Antibody Fv variants against a MoaF-like domain-containing protein

The target was a MoaF-like domain-containing protein from Alphaproteobacteria.

Target sequence (its residues carry no prefix): MSTETSFPFAGRTFEVDYGDLVATNAYAADKNSLTYEITGGPPKGATATVAFEWKELDGGNFVISWQEADGSTVVHVDNFEKGLSLSFFTTPKSDFYRLSGTLRALAVRK

Starting Fv (heavy chain H: and light chain L:, each numbered sequentially): VH: QVQLVQSGAEVKKPGSSVKVSCKASGGNFDDDFFHWVRQAPGQGLEWIGRIRPSLGTTNYNQKFKGRATITADKSTSTAYMELSSLRSEDTAVYYCARKNDGDDYYVEYWGQGTLVTVSS VL: QIQLTQSPSSLSASVGDRVTITCSASSSVLFLYWYQQKPGKAPKAWIYYGDKLGSGVPSRFSGSGSGTDYTLTISSLQPEDFATYYCQQSGNNTRTFGGGTKVEIK

A model of the two together, with the target as the first chain:
Amino acid sequence: MSTETSFPFAGRTFEVDYGDLVATNAYAADKNSLTYEITGGPPKGATATVAFEWKELDGGNFVISWQEADGSTVVHVDNFEKGLSLSFFTTPKSDFYRLSGTLRALAVRK
Amino acid sequence: QVQLVQSGAEVKKPGSSVKVSCKASGGNFDDDFFHWVRQAPGQGLEWIGRIRPSLGTTNYNQKFKGRATITADKSTSTAYMELSSLRSEDTAVYYCARKNDGDDYYVEYWGQGTLVTVSS
Amino acid sequence: QIQLTQSPSSLSASVGDRVTITCSASSSVLFLYWYQQKPGKAPKAWIYYGDKLGSGVPSRFSGSGSGTDYTLTISSLQPEDFATYYCQQSGNNTRTFGGGTKVEIK
Repeated sequence: MSTETSFPFAGRTFEVDYGDLVATNAYAADKNSLTYEITGGPPKGATATVAFEWKELDGGNFVISWQEADGSTVVHVDNFEKGLSLSFFTTPKSDFYRLSGTLRALAVRK
Repeated sequence: QVQLVQSGAEVKKPGSSVKVSCKASGGNFDDDFFHWVRQAPGQGLEWIGRIRPSLGTTNYNQKFKGRATITADKSTSTAYMELSSLRSEDTAVYYCARKNDGDDYYVEYWGQGTLVTVSS
Repeated sequence: QIQLTQSPSSLSASVGDRVTITCSASSSVLFLYWYQQKPGKAPKAWIYYGDKLGSGVPSRFSGSGSGTDYTLTISSLQPEDFATYYCQQSGNNTRTFGGGTKVEIK
């Protein structure tokens, strides 16, 4: 078994608000996966579970990255203490989106 | 019946400030997003900023950062936009707009507009 | 940040004509909206998310496009379609409007 630092926010759920796109990110308690749900913007109610990799940078910034089932790539730079989130994602058709917004903890419910 | 009712027209001198109100009725004020948009005579639409009342978080068009202040009072269901250091080019109709997002639909309500005239 | 360029800035057409208005973005837009505004009135959300018609919007209107290039089409222009149409994008908790396209019936 490899010795790795655990993701500090495992088991926690957060909302990210980029304006017309709002989502919740629920981090699994026991593995590096998250389940997100689109709560604002299309398609509202859509969910997916992804395996992510993470790295902590200076200033409490976390780089969190994953690939969607369709091949899209997603990178976040999240600061959980300051409540800031950047999202960068590229679709299989090379559309590239840069989002900036807020991040907040939600009460554990699911 | 969602409604947005804005405060009345104002005439202001350069260098002064104006505060426009937007009273919301119906819906859930706290969970909606409130935007401010202006339109100078004969011109297009220009976004000023927004607020999410549940969190009090705001975002501004960089053009207005430092002069515009957007607030919300949840107890009266009223959003406000204050613009300071007024100039003649700030003469415009100021609109508030309320965004609500449903599962299969998008709803956006606009106030009637508030004319702000800045004249020397 | 994202600039939206609408074309044409104005047009004049006959009742029954097919009218096409374009909106080009300086970079990819996640959600594009169209607004209709008549003189002296507040804008109305007309088409949302690129191709969804707002409540009460006649089926002669359609929206299409993705990424940087979006189109609003009126399949058979009617007298009540006189208005200025604006595209708008919402990214990074900000909104950017296009310059507008004024539609006049000759």

All structures and rankings here were computed predictions, and none came from an experiment.

The first variant was H:Asp101Thr + L:Ser90Gly. The aspartate hydrogen-bonded to the target's Gly41 backbone and, through its own backbone, to Lys44, while the serine touched and hydrogen-bonded to Asp20. It ranked level with the start, which remained the current lead. H:Thr101 kept only the Lys44 bond, L:Gly90 bonded to Asp20 through its backbone, and L:Asn92 stopped packing against Ser100. Backbone bonds may have made both original side chains dispensable.

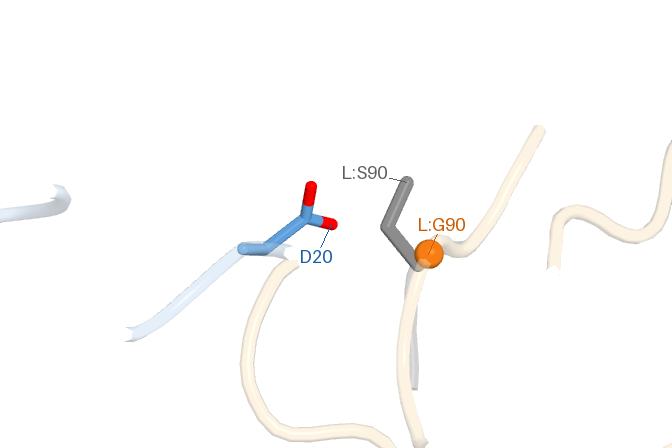
L:Ser90Gly beside Asp20, with the old side chain in gray, the new residue in orange and the target in blue. The close-ups each come from a single predicted structure, whose polar contacts are dashed; the text follows the consensus of the predictions, so the two can differ.

L:Asn92Pro + L:Asn93Thr changed two neighbors in CDR-L3. L:Asn92 lay against Ser100 and bonded to its backbone, while L:Asn93 touched Tyr18 and bonded to the backbone from Asp17 to Gly19. This variant ranked lower and gave no reliable pose. Proline lacks a backbone NH and might have distorted the loop, but neither edit was tested alone.

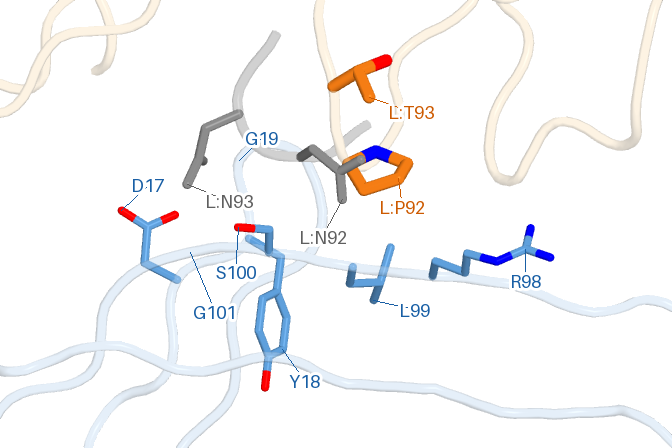
L:Asn92Pro + L:Asn93Thr with target Asp17 to Gly19 and Arg98 to Gly101.

L:Ser28Asn + L:Tyr49Leu replaced a serine resting on Tyr97 and a tyrosine resting on Pro42. The pair ranked lower. Both contacts survived and L:Asn28 added a hydrogen bond to the Phe96 backbone, though L:Asn92 lost its packing with Ser100. Leucine may have matched the proline ring less well than a flat aromatic face did.

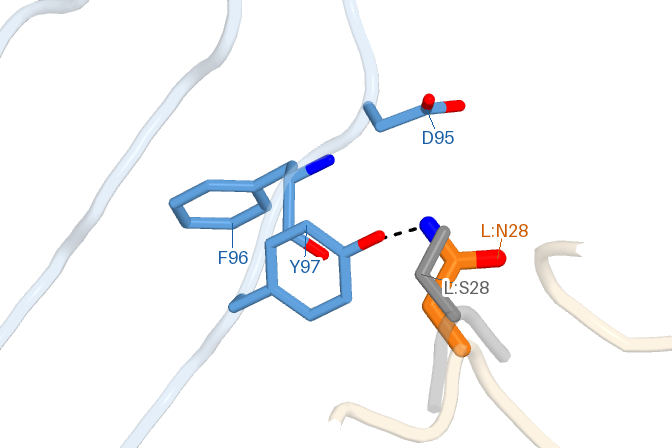
L:Ser28Asn near target Asp95, Phe96 and Tyr97.

In H:Leu55Lys + L:Tyr49Trp, the outgoing residues touched Arg104 and Pro42, respectively. The result ranked far lower, and the Fv could not be placed with confidence. Lysine could have been repelled by Arg104, which already had H:Arg52 nearby, or tryptophan could have been too bulky.

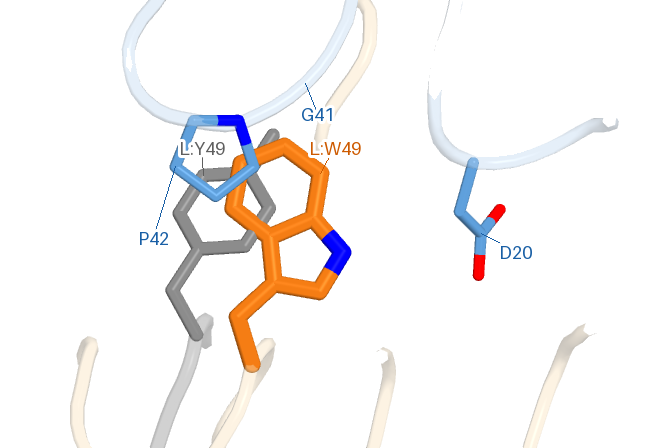
L:Tyr49Trp near target Asp20, Gly41 and Pro42.

H:Asp103Ser + L:Asn93Gln altered an aspartate that only grazed Lys44 and the asparagine that bonded along Asp17 to Gly19. It ranked far below the current lead. With no trustworthy pose, contacts could not show whether the lost charge, the longer amide or their combination was responsible.

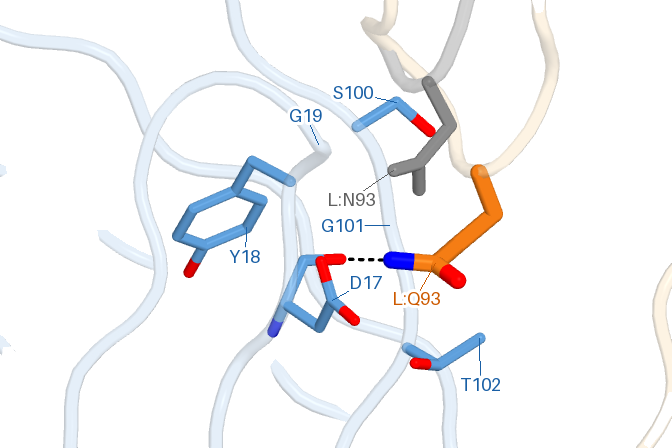
L:Asn93Gln with target Asp17 to Gly19 and Ser100 to Thr102.

Next came H:Phe34Ala + L:Leu30Phe. The phenylalanine had no steady target contact, whereas the leucine sat among Leu21, Tyr97 and Leu99. The ranking was much lower and the binding mode uncertain. A ring might have fitted that hydrophobic patch poorly, and alanine might have left a cavity within the heavy domain.

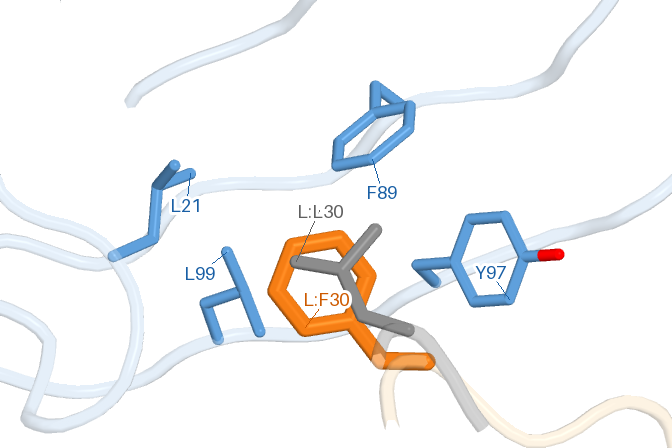
L:Leu30Phe with target Leu21, Phe89, Tyr97 and Leu99.

H:Arg50His + L:Gly91Trp exchanged an arginine salt-bridged to Asp17 and a glycine that brushed Tyr18. This pair ranked far lower, with no dependable model of the complex. Histidine, shorter and mostly neutral, probably could not sustain the salt bridge, and tryptophan may have crowded the interface.

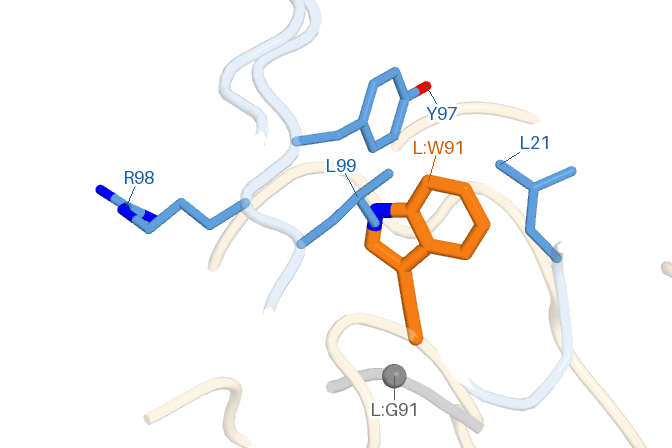
L:Gly91Trp with target Leu21 and Tyr97 to Leu99.

L:Tyr33Asn + L:Asn92Ser involved a tyrosine that touched and hydrogen-bonded to Asp20, along with the asparagine at Ser100. It ranked much lower, and no convincing pose emerged. Both replacements were shorter and may have failed to reach those partners.

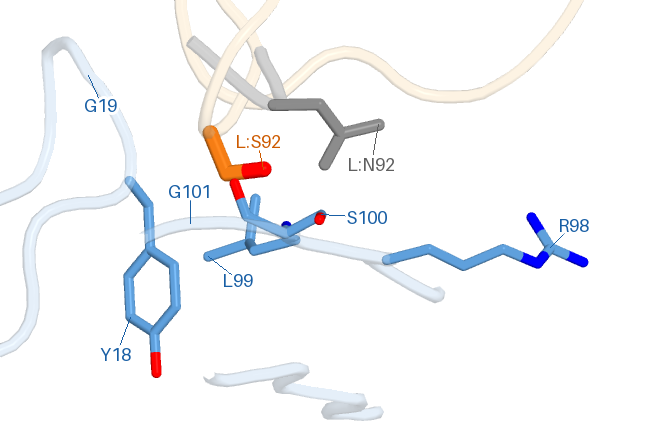
L:Asn92Ser, laid onto the earlier design's pose, with target Tyr18, Gly19 and Arg98 to Gly101.

L:Ser90Gly + L:Asn93Gln combined edits to the serine that bonded to Asp20 and the asparagine that bonded along Asp17 to Gly19. The variant ranked higher and became the current lead. L:Gly90 bonded to Asp20 through its backbone. L:Gln93 kept a bond to the Asp17 backbone, added bonds to the Asp17 and Thr102 side chains, and lay against Asp17 and Gly101. L:Asn92 took over the backbone pairing with Tyr18 and lost its Ser100 packing. Neither edit had helped with its earlier partner, so glycine may have given the loop freedom to fit the longer glutamine, although H:Asp103Ser could also have masked a benefit earlier.

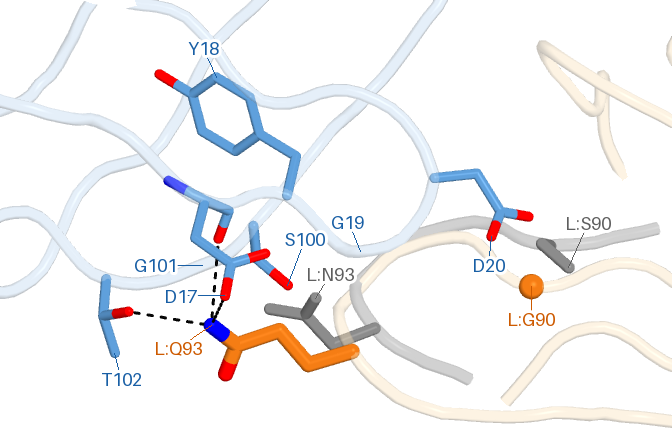
L:Ser90Gly + L:Asn93Gln with target Asp17 to Asp20 and Ser100 to Thr102.

On that background, L:Ser27Gln + L:Asn92Phe replaced a serine at the fringe of Arg98 and the asparagine now bonded to the Tyr18 and Ser100 backbones. It ranked lower. L:Gln27 stayed marginal, while L:Phe92 spread over Arg98, Leu99 and Ser100 but made neither hydrogen bond. The added packing, even with some new contacts elsewhere, apparently did not make up for those bonds.

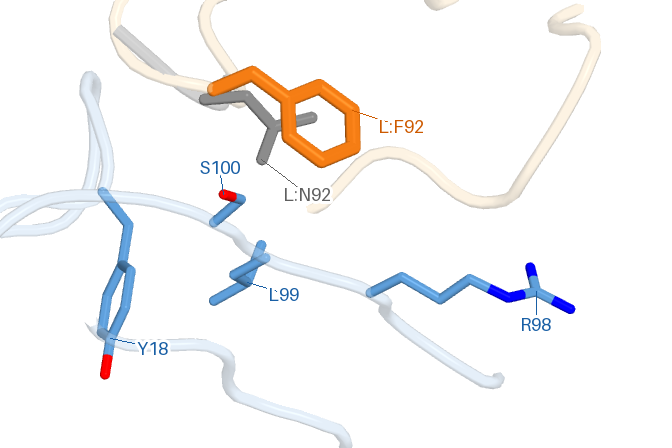
L:Asn92Phe with target Tyr18 and Arg98 to Ser100.

In H:Asp104Ser + L:Ser28Thr, the aspartate had skimmed Gly41 and Lys44, and the serine had rested on Tyr97. The ranking was essentially unchanged, so neither edit was kept. L:Thr28 still met Tyr97, and H:Ser104 had no steady contact. The H:Lys99 salt bridge to Asp20 and the H:Gly102 backbone bond to Lys44 disappeared, and the contacts did not explain why this cost so little.

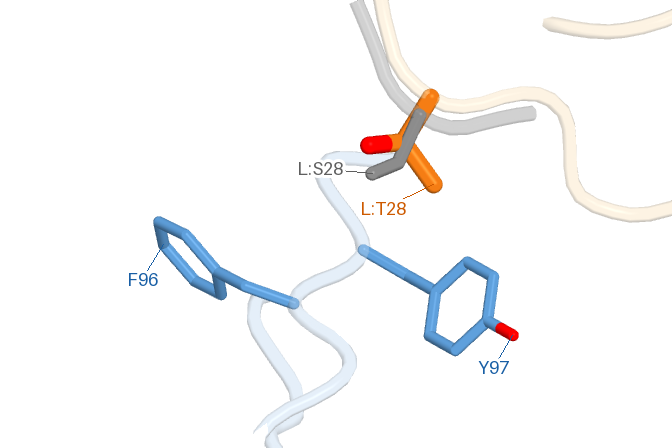
L:Ser28Thr beside target Phe96 and Tyr97.

H:Asp101Leu + L:Gly91Gln changed an aspartate that by now formed a salt bridge with Lys44 and a glycine in faint contact with Tyr18 and Asp20. This ranked higher, and both edits were carried forward. H:Leu101 settled against Val22. L:Gln91 hydrogen-bonded to the Arg98 backbone and, together with L:Asn92, touched Leu99. Either the new hydrophobic contact or the added hold on that strand could have accounted for the gain.

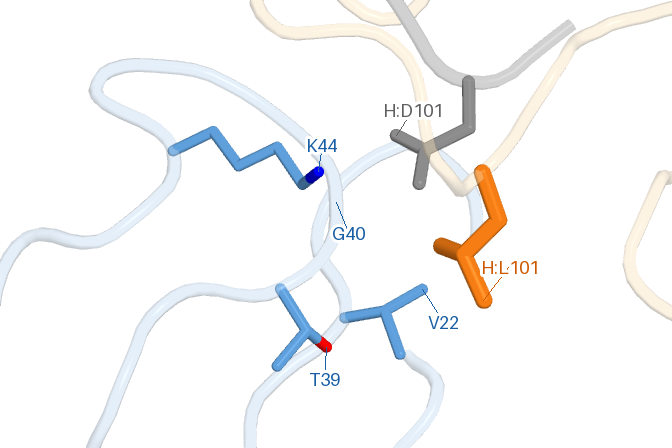
H:Asp101Leu with target Val22, Thr39, Gly40 and Lys44.

H:Leu101Asp + H:Gly102Asp reverted the leucine on Val22 and replaced a glycine whose backbone bonded to Lys44. It ranked about even with the current lead, which was retained. H:Asp101 now supplied the backbone bond to Lys44, which H:Asp102 scarcely reached. Giving up the Val22 contact so cheaply suggested that L:Gln91 had mattered more in the preceding gain, though the second edit blurred the comparison.

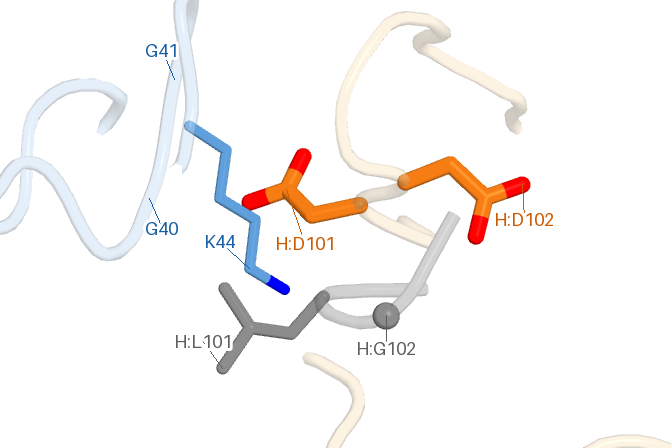
H:Leu101Asp + H:Gly102Asp, with the old binder laid onto the new pose, near target Gly40, Gly41 and Lys44.

H:Arg50Pro + L:Gly90Pro replaced the arginine paired with Asp17 and the glycine whose backbone bonded to Asp20. The variant ranked far lower. H:Pro50 made no lasting contact, L:Pro90 lay against Gly19 and Asp20 without hydrogen bonds, and L:Gln93 lost its Gly101 contact. Losing polar links to both aspartates was a likely cause, and either proline might also have strained the backbone.

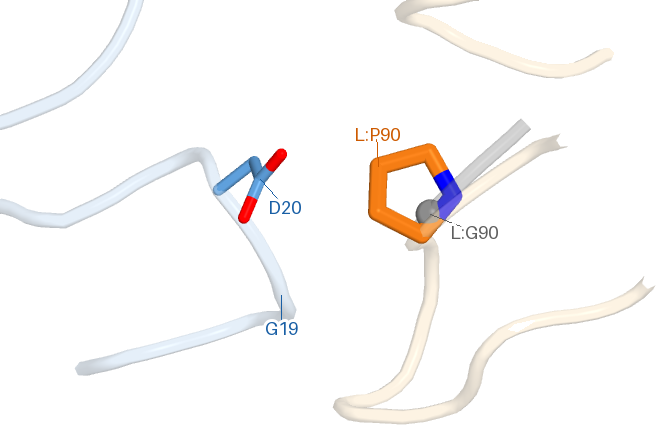
L:Gly90Pro beside target Gly19 and Asp20.

In H:Asp32Gly + L:Leu30Ile, the aspartate had no steady target contact, and the leucine touched Leu21 and Tyr97. Ranking higher, this variant took over as the current lead. L:Ile30 met Tyr97 and Leu99, while H:Gly32 stayed off the target. H:Gly102 lost its Lys44 bond and L:Asn92 its Leu99 contact, so the contacts offered no clear explanation. Isoleucine may have fitted the patch better, or glycine may have helped by removing a negative charge or relaxing CDR-H1.

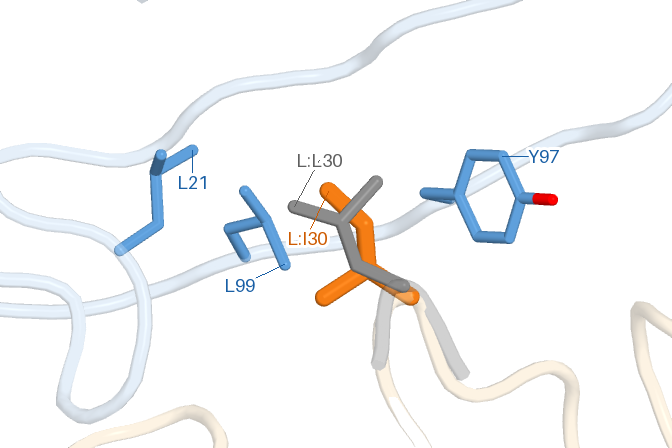
L:Leu30Ile with target Leu21, Tyr97 and Leu99.

H:Gly102Thr + L:Tyr33Asn altered a glycine that grazed Thr39 and Lys44 and the tyrosine lying against Asp20. It ranked lower. H:Thr102 remained peripheral, L:Asn33 hardly reached Asp20, and L:Phe31 lost Leu21. New heavy-chain contacts with Asp17, Pro42 and Lys44 did not compensate. Both variants containing L:Tyr33Asn had fallen, which suggested a role for the ring without isolating it.

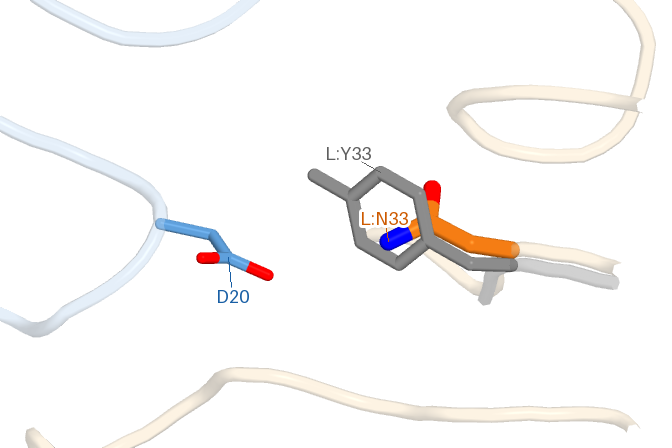
L:Tyr33Asn beside target Asp20.

L:Ile30Phe + L:Asn92Gly exchanged the isoleucine on Tyr97 and Leu99 and the asparagine bonded to Tyr18 and Ser100. The pair ranked below the current lead. L:Phe30 touched only Tyr97, and L:Gly92 kept the Tyr18 backbone pairing but lost Ser100. L:Arg95 gained a salt bridge to Asp20, while L:Gly90 lost a bond to that residue and L:Ser28 left Tyr97. A poorly fitting ring and the missing amide were both plausible causes.

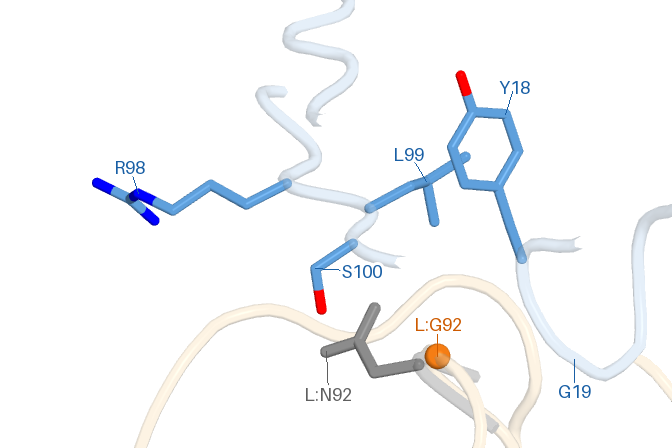
L:Asn92Gly with target Tyr18, Gly19 and Arg98 to Ser100.

The best design overall carried H:Asp32Gly + H:Asp101Leu + L:Leu30Ile + L:Ser90Gly + L:Gly91Gln + L:Asn93Gln. It ranked far higher than the start, and its interface was predicted with confidence.

Final sequence: VH: QVQLVQSGAEVKKPGSSVKVSCKASGGNFDDGFFHWVRQAPGQGLEWIGRIRPSLGTTNYNQKFKGRATITADKSTSTAYMELSSLRSEDTAVYYCARKNLGDDYYVEYWGQGTLVTVSS VL: QIQLTQSPSSLSASVGDRVTITCSASSSVIFLYWYQQKPGKAPKAWIYYGDKLGSGVPSRFSGSGSGTDYTLTISSLQPEDFATYYCQQGQNQTRTFGGGTKVEIK

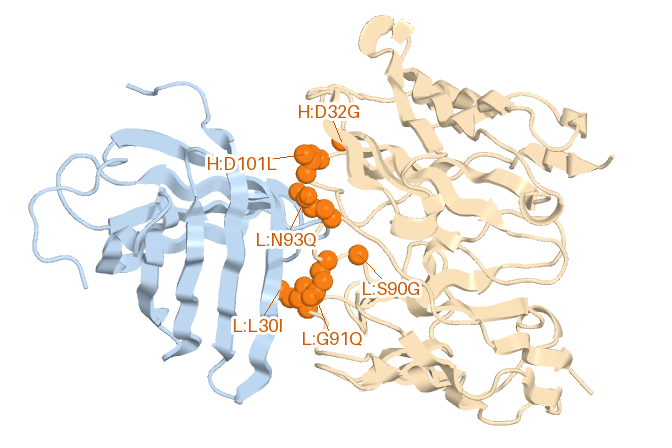
The whole final complex, with the target in pale blue, the binder in pale orange and side chains that differ from the start as orange spheres.

The predictions favored a CDR-L3 that hydrogen-bonded to two stretches of the target, Asp17 to Asp20 and Arg98 to Thr102, largely through the target's backbone. That meant a flexible L:Gly90 followed by the amide side chains of L:Gln91, L:Asn92 and L:Gln93. Around this loop, the best design placed aliphatic L:Ile30 on Tyr97 and Leu99, and aromatic L:Phe31, L:Tyr33 and L:Tyr49 over the Asp20 and Pro42 loops. The heavy chain met the target's acids with positive charges: H:Arg50 at Asp17, H:Arg52 at Glu15 and H:Lys99 at Asp20. H:Tyr105 added packing and a bond to the Gly19 backbone, while H:101 tolerated quite different side chains.

The predictions disfavored variants that replaced H:Arg50, L:Tyr33, L:Tyr49 or L:Asn92, and those with phenylalanine at L:30, proline at L:90, tryptophan at L:91 or lysine at H:55 beside Arg104. Because every variant carried two edits, these preferences were clearer for the combinations than for any single residue.